Q: What is the target, and where does the antibody sit?

A: It is an AMED_5909 family protein from Allokutzneria, or possibly one domain of it. The site is mostly helical, with a stretch of loop, and mixes aromatic side chains with charged ones.

Q: Here is the target: MRVTTWSQAMGVRTLRDAHEAVRQLRPAPDAPLRDWRDFHERSAAVYTQVADVDRGHHHEALYWVNRDTERAHDFAQLIDRAIRGPR

And here is the starting antibody Fv: VH: QVQLLESGGKLVKPGGSLRLSCAASGFTISTSKMIWIRQAPGKGLEWISYIGYINGEKIYADSLMGRFTISRDNAKNSLYLQMNSLRTEDTAVYYCARGGVKPLRPSEGDEDLFHWGQGTLVTVSS VL: DIVMTQSPLSLPVTPGEPASISCRSSQSLEDPHDEQDLEWYLQKPGQSPQLLIYLASIRYSGVPDRFSGSGSGTDFTLKISRVEAEDAGVYYCMQDIFFPWTFGGGTKVEIK

This is the structural model for those sequences.
Amino acid sequence: MRVTTWSQAMGVRTLRDAHEAVRQLRPAPDAPLRDWRDFHERSAAVYTQVADVDRGHHHEALYWVNRDTERAHDFAQLIDRAIRGPR
Amino acid sequence: QVQLLESGGKLVKPGGSLRLSCAASGFTISTSKMIWIRQAPGKGLEWISYIGYINGEKIYADSLMGRFTISRDNAKNSLYLQMNSLRTEDTAVYYCARGGVKPLRPSEGDEDLFHWGQGTLVTVSS
Amino acid sequence: DIVMTQSPLSLPVTPGEPASISCRSSQSLEDPHDEQDLEWYLQKPGQSPQLLIYLASIRYSGVPDRFSGSGSGTDFTLKISRVEAEDAGVYYCMQDIFFPWTFGGGTKVEIK
Repeated sequence: MRVTTWSQAMGVRTLRDAHEAVRQLRPAPDAPLRDWRDFHERSAAVYTQVADVDRGHHHEALYWVNRDTERAHDFAQLIDRAIRGPR
Repeated sequence: QVQLLESGGKLVKPGGSLRLSCAASGFTISTSKMIWIRQAPGKGLEWISYIGYINGEKIYADSLMGRFTISRDNAKNSLYLQMNSLRTEDTAVYYCARGGVKPLRPSEGDEDLFHWGQGTLVTVSS
Repeated sequence: DIVMTQSPLSLPVTPGEPASISCRSSQSLEDPHDEQDLEWYLQKPGQSPQLLIYLASIRYSGVPDRFSGSGSGTDFTLKISRVEAEDAGVYYCMQDIFFPWTFGGGTKVEIK
């Protein structure tokens, strides 16, 4: 399944399709930190929606919600460090 | 300069209790993932506990059988490990560590990632 | 629990020669974001562990470029291109994607 927008990704109904959609929407390796933070925030929303509709994988989807949420906050810290500097 | 200093390790009899402290400086403990790891004499490393910074979630190794509690005091910038019902197999050096934030590339800075303290020795013996 | 199996357990090395340490996980460490949450540590005698590699392949700041990490899924390798005397100690891999976080059993590198 080809996914090119987050609107399409929010329409997936299985954990497997969520994984594939998230993989296809991953930023380039050299993308700005804000793009990576936004990616993880939006990825968490996809898994949150899938946790409700793919009931056989409810707990696995929630695991990925939590991972993405933590990683989004990690990138927010990296952004804050870049603004303030290492000192 | 990030520093972590564990304290409170001592000789305790089986069945006893002990609280370890980890004083943090150079960073704010409330916005960091914090970890306890132990190493029995002559043995490898064992992760034992984690406390997150988003919701303060606490996770423990199953091997602890619910006997240990991780906590932090943000005002004192300190991490704690309360150990109850101690057994001889709990004898180890206990390290606290900052989990850190992993960048995707070195240019974003990784200097504070996975900083460990020097450890404090807990001996459980009759 | 994910079991991390290291080999060899002991690795005597002549200075200037390469060394290779293997770490194998009992299940894949790959996630949908293509991150490999695997770390390599060195513990020198009498010291706390020191980070060498994070995310399987990223060298920590200040670690010499003779150290490199590679691998994905279940098979990971730490290589030292030319071993030096200060590289002696016990090397550990660790996964920190799934709780409980687990370490390998260690590889003791000794300089002959």

How should I read the results?

A: Every structure and outcome here is computed, and none is measured. Numbering runs sequentially along each chain. Antibody residues are marked heavy or light, and unmarked residues belong to the target. Each candidate is built on, and compared with, the best design so far, called the parent.

Q: What does light Glu35→Phe do in CDR-L1?

A: It is predicted to be helpful and becomes the parent. The glutamate forms a salt bridge with Arg71, whereas the phenylalanine lies against both Arg71 and Trp36. Arg71 finds new partners in light Asp31, light His33 and light Asp37, so the ring seems to add packing without stranding that charge.

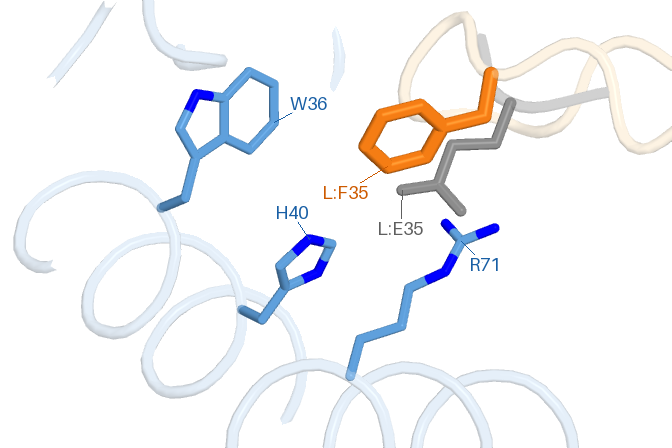
Light Glu35→Phe, with the old side chain gray, the new one orange, and target Trp36, His40 and Arg71 blue. The close-ups each come from a single predicted structure, whose polar contacts are dashed; the text goes by what most predictions agree on, which may be fewer bonds.

Q: And heavy Val101→Thr/light Ile97→Phe, in CDR-H3 and CDR-L3?

A: The pair comes out behind in the prediction. Threonine meets Asp74 and Leu78 as valine does, while phenylalanine keeps the backbone hydrogen bonds to Tyr63 and Arg67 and adds contact with Trp64. A hydroxyl may suit nonpolar Leu78 poorly, but the contacts give no clear cause.

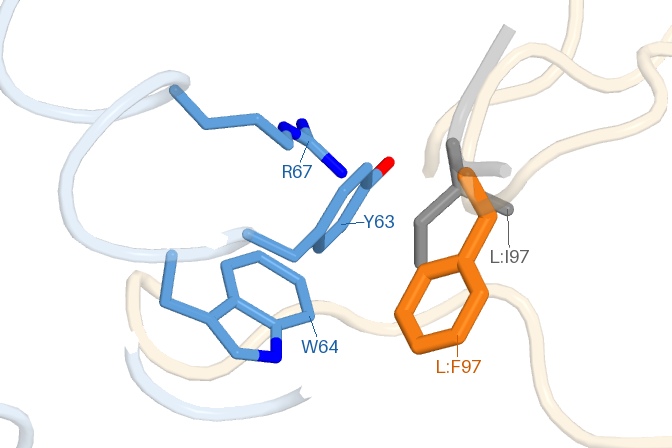
Light Ile97→Phe beside Tyr63, Trp64 and Arg67.

Q: What about heavy Glu111→Lys/light Ile97→Pro in those same loops?

A: The calculation disfavors it. Heavy position 111 loses its backbone hydrogen bond to Arg81 and brings a positive charge near Arg87. Proline, which restricts backbone shape, gives up the hydrogen bonds to Tyr63 and Arg67. Either replacement could be responsible.

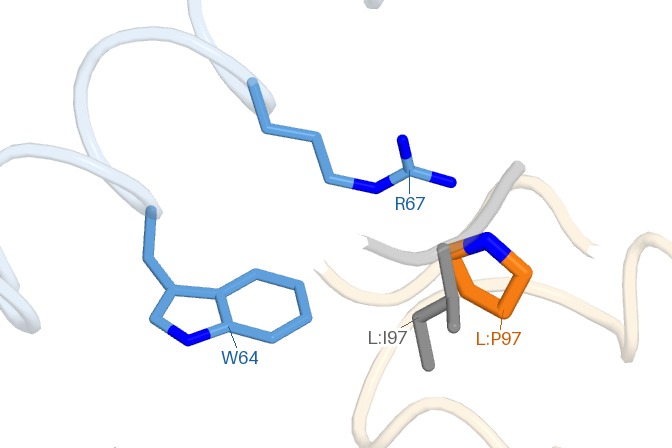
Light Ile97→Pro with Trp64 and Arg67.

Q: How does light Pro32→Asp fare in CDR-L1?

A: It is predicted to be very harmful. Proline rests against His19 and Trp64, and aspartate trades that for a backbone hydrogen bond to Arg26. Neighboring light His33 also loses its hydrogen bonds to Ser43 and Asp68, suggesting that proline helps position the loop.

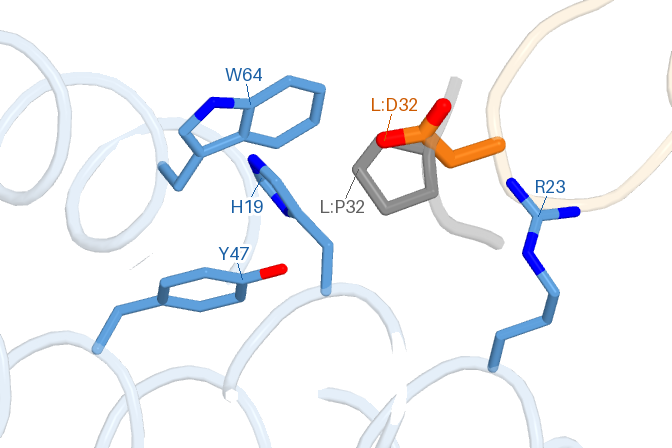
Light Pro32→Asp among His19, Arg23, Tyr47 and Trp64.

Q: What happens with heavy Tyr53→Asp in CDR-H2?

A: It falls behind in the prediction. Tyrosine leans on His73 and hydrogen-bonds to the side chain and backbone of Asp74. Aspartate loses those contacts and sets a negative charge beside Asp74, which probably repels it.

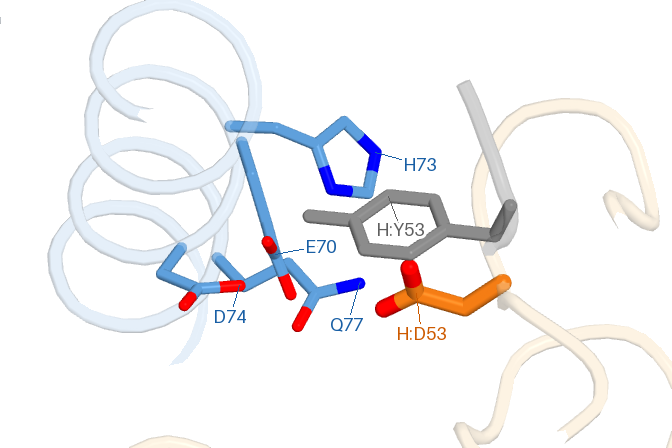
Heavy Tyr53→Asp near Glu70, His73, Asp74 and Gln77.

Q: And heavy Glu108→Asp/heavy Leu113→Tyr, both in CDR-H3?

A: This is predicted to be harmless but no improvement, so the parent stays. The shorter acid still reaches Leu33. Tyrosine lacks the leucine's contact with Arg81, which appears dispensable in this combination.

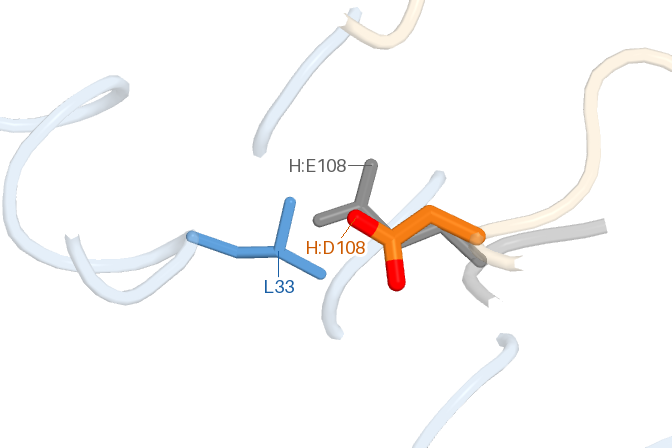
Heavy Glu108→Asp next to Leu33.

Q: What does light Phe35→Ile do?

A: It is disfavored by the calculation. Isoleucine only grazes Arg26, losing the ring's packing against Trp36 and Arg71, and light His33 loses its hydrogen bond to Arg71. Since phenylalanine beats both glutamate and isoleucine, a broad aromatic face seems to matter beyond hydrophobicity alone.

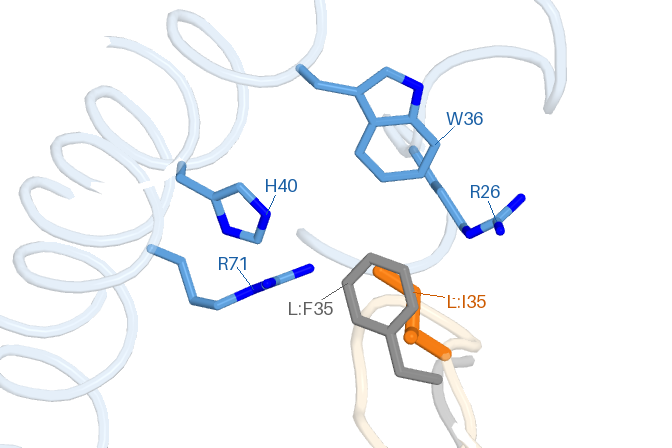
Light Phe35→Ile with Arg26, Trp36, His40 and Arg71.

Q: How about heavy Gly109→Val/light Phe98→Tyr, in CDR-H3 and CDR-L3?

A: This candidate comes out ahead in the prediction, and both replacements pass into the parent. Glycine brushes Leu78 and Arg81, while valine has no lasting target contact. Tyrosine sits against Tyr63 and Trp64 just as phenylalanine does.

Elsewhere, heavy Glu57 gains a salt bridge to Arg67, heavy Tyr53 settles against Asp74, and heavy Val101 reaches Phe75. Light Asp37 and light Asp96 release Arg67, and light Phe35 leaves Arg71. The benefit may lie in this rearrangement, but neither replacement can be credited alone.

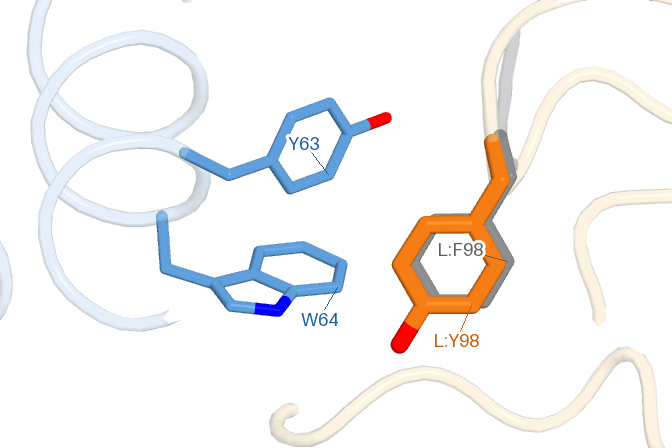
Light Phe98→Tyr beside Tyr63 and Trp64.

Q: What comes of heavy Glu108→Asp/light Asp37→Glu, in CDR-H3 and CDR-L1?

A: Together they are predicted to be harmful. Heavy position 108 keeps its contact with Leu33. The longer acid at light position 37 pairs with Arg67 as well as Arg71, but heavy Glu57 loses Arg67 and heavy Pro103 loses Leu78. The new salt bridge may simply displace an existing one.

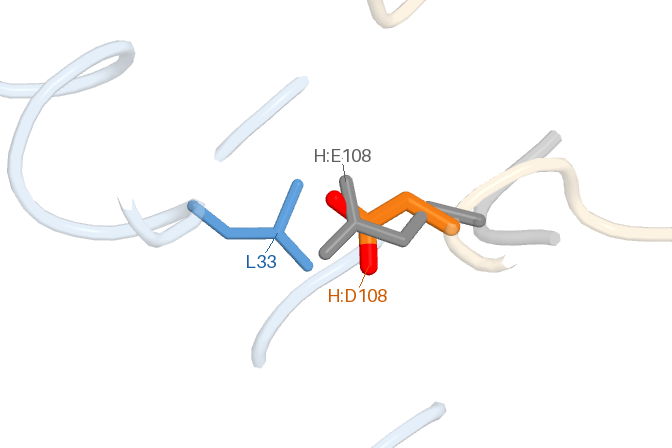
Heavy Glu108→Asp shown with Leu33.

Q: And heavy Tyr50→Phe/heavy Ile54→Leu in CDR-H2?

A: The prediction puts it behind the parent. Phenylalanine lacks the hydroxyl that hydrogen-bonds to Glu70, while leucine covers Thr69, Glu70 and His73 as isoleucine does. The missing hydroxyl is a plausible cause, though the pair does not isolate it.

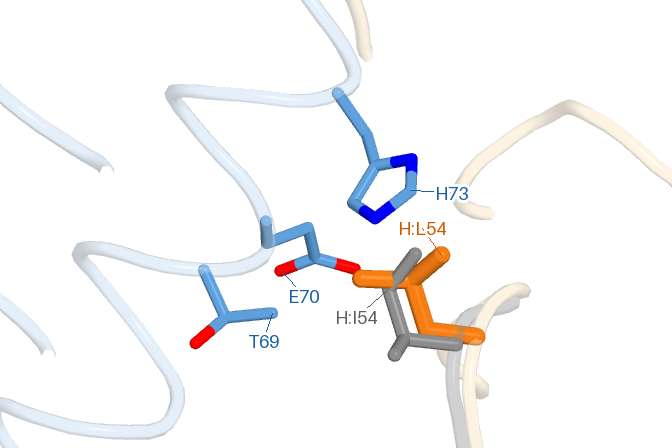
Heavy Ile54→Leu alongside Thr69, Glu70 and His73.

Q: How does heavy Pro103→Val/light Tyr60→Asp do, in CDR-H3 and CDR-L2?

A: The calculation disfavors this pair. Proline touches Leu78, whereas valine touches Phe75, and heavy Val101 and heavy Glu108 lose Phe75 and Leu33 respectively. Removing proline may reshape the loop. Light position 60 has no stable target contact either way, but could act indirectly.

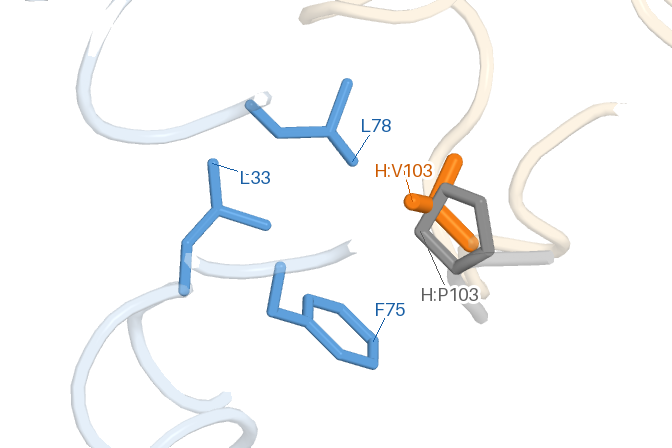
Heavy Pro103→Val with Leu33, Phe75 and Leu78.

Q: What about heavy Gly52→His in CDR-H2?

A: It is predicted to be harmful. Glycine hardly reaches Glu70, while histidine presses against both Glu70 and Asn66. Next door, however, heavy Tyr53 loses its packing against Asp74 and its hydrogen bond to that residue's backbone. The added bulk may dislodge a more useful neighbor.

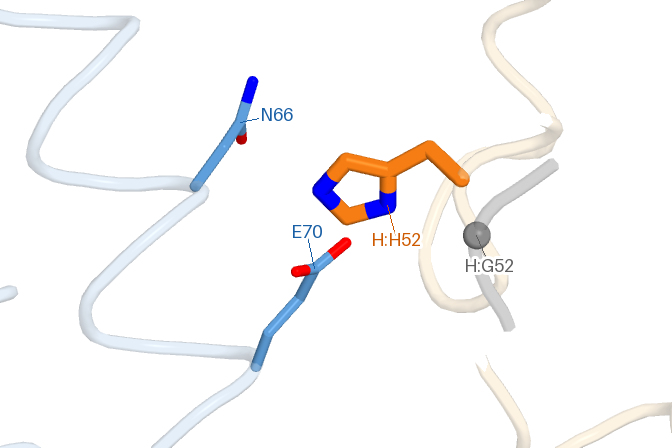
Heavy Gly52→His near Asn66 and Glu70.

Q: And heavy Leu104→Pro/light Asp37→Glu, in CDR-H3 and CDR-L1?

A: It comes out behind in the prediction. Leucine lies against Pro29 and Trp36; proline keeps Trp36 but exchanges Pro29 for Phe75. The new glutamate again picks up Arg67 as heavy Glu57 loses it, and heavy Lys102 now sits near that arginine's like charge. The cost cannot be divided between the replacements.

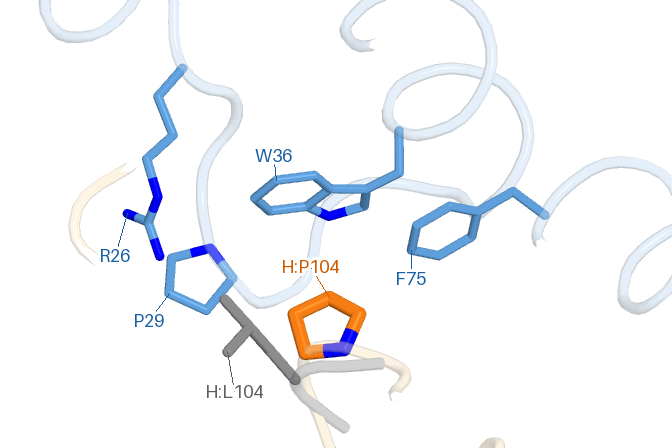
Heavy Leu104→Pro among Arg26, Pro29, Trp36 and Phe75.

Q: What does heavy Glu57→Tyr/light His33→Arg do, in CDR-H2 and CDR-L1?

A: It is strongly disfavored by the calculation. Histidine fits against Val22, Phe39 and Trp64 and hydrogen-bonds to Ser43, Asp68 and Arg71. Arginine keeps Val22 and Trp64 and bonds to His19, but loses Phe39 and that polar network, perhaps because it is too long. Tyrosine meanwhile swaps the Arg67 salt bridge for contact with Asn66. Both losses could contribute.

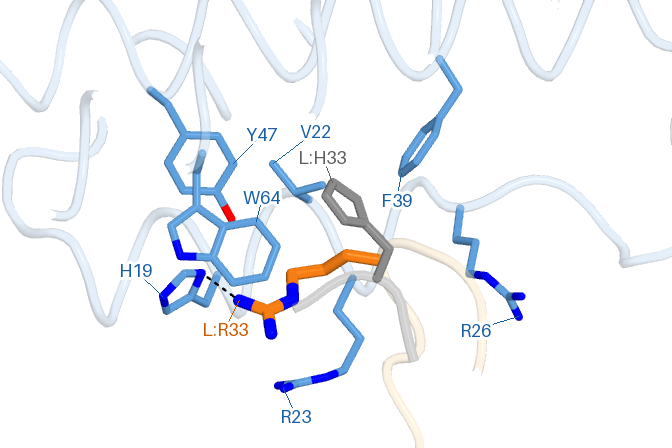
Light His33→Arg with surrounding residues including His19, Val22, Phe39 and Trp64.

Q: How does light Asp37→Glu fare by itself?

A: It comes out far behind in the prediction. Glutamate keeps Arg71 and adds Arg67, yet heavy Glu57 again loses its salt bridge. Hydrogen bonds from heavy Tyr53 to Gln77 and from the light His33 backbone to Arg26 also vanish. The extra length seems to disturb the wider fit, which makes this replacement a suspect in the earlier pairs containing it.

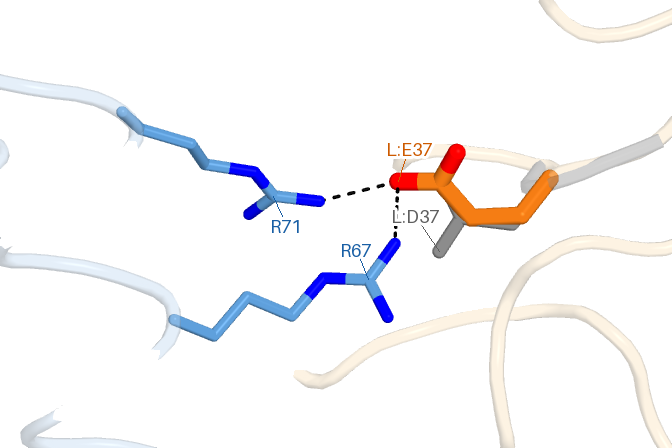
Light Asp37→Glu beside Arg67 and Arg71.

Q: And light Pro32→Met?

A: The calculation strongly disfavors it. Methionine still meets His19 and Trp64, so its own contacts do not explain the drop, although heavy Asp112 loses Arg81 and light Phe99 loses Tyr63. With both a charged and a nonpolar substitute faring badly, proline's compact, rigid ring is probably what counts.

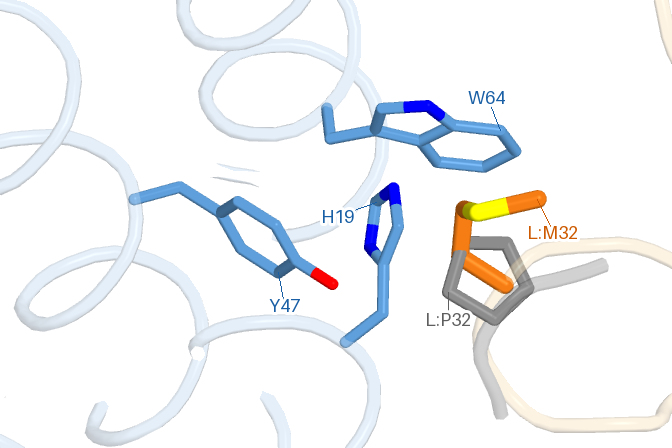
Light Pro32→Met with His19, Tyr47 and Trp64.

Q: What about light Leu29→Val in CDR-L1?

A: It comes out about level in the prediction and is not kept. Neither side chain holds a contact with the target. Light Asp34 gains a salt bridge to Arg23, while heavy Asp112 loses its bridge to Arg81.

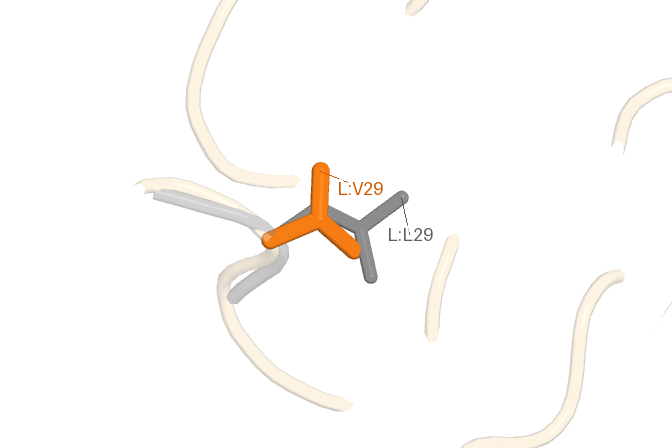
Light Leu29→Val, with no target residue close enough to draw.

Q: Which design is best overall?

A: The predictions favor light Glu35→Phe/heavy Gly109→Val/light Phe98→Tyr, which comes out ahead of the start and has a confidently modelled interface.

Its sequence is: VH: QVQLLESGGKLVKPGGSLRLSCAASGFTISTSKMIWIRQAPGKGLEWISYIGYINGEKIYADSLMGRFTISRDNAKNSLYLQMNSLRTEDTAVYYCARGGVKPLRPSEVDEDLFHWGQGTLVTVSS VL: DIVMTQSPLSLPVTPGEPASISCRSSQSLEDPHDFQDLEWYLQKPGQSPQLLIYLASIRYSGVPDRFSGSGSGTDFTLKISRVEAEDAGVYYCMQDIYFPWTFGGGTKVEIK

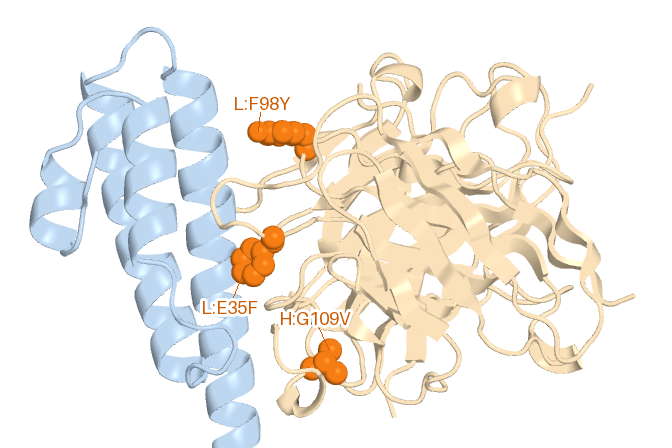
The whole final complex, with the target pale blue, the antibody pale orange and the changed side chains as orange spheres.

Q: So what does this target want from a binder?

A: In CDR-L1, the predictions favor proline at light 32 against His19 and Trp64, and an aromatic ring at light 35 against Trp36. They prefer a short acid at light 37 for Arg71, and probably a hydrogen-bonding histidine at light 33. In CDR-L3, the favored design has tyrosine at light 98 against Tyr63 and Trp64.

In CDR-H2, they favor glycine at heavy 52 and tyrosine at heavy 53 for His73 and Asp74. Paired replacements give weaker support for a hydroxyl at heavy 50 facing Glu70 and an acid at heavy 57 facing Arg67. The same holds for the nonpolar heavy Val101, heavy Pro103 and heavy Leu104, which together cover Pro29, Trp36, Phe75 and Leu78.

The predictions argue against placing like charges together, crowding heavy Tyr53, removing light Pro32 or lengthening light Asp37. An added contact can leave a candidate behind when established ones disappear with it.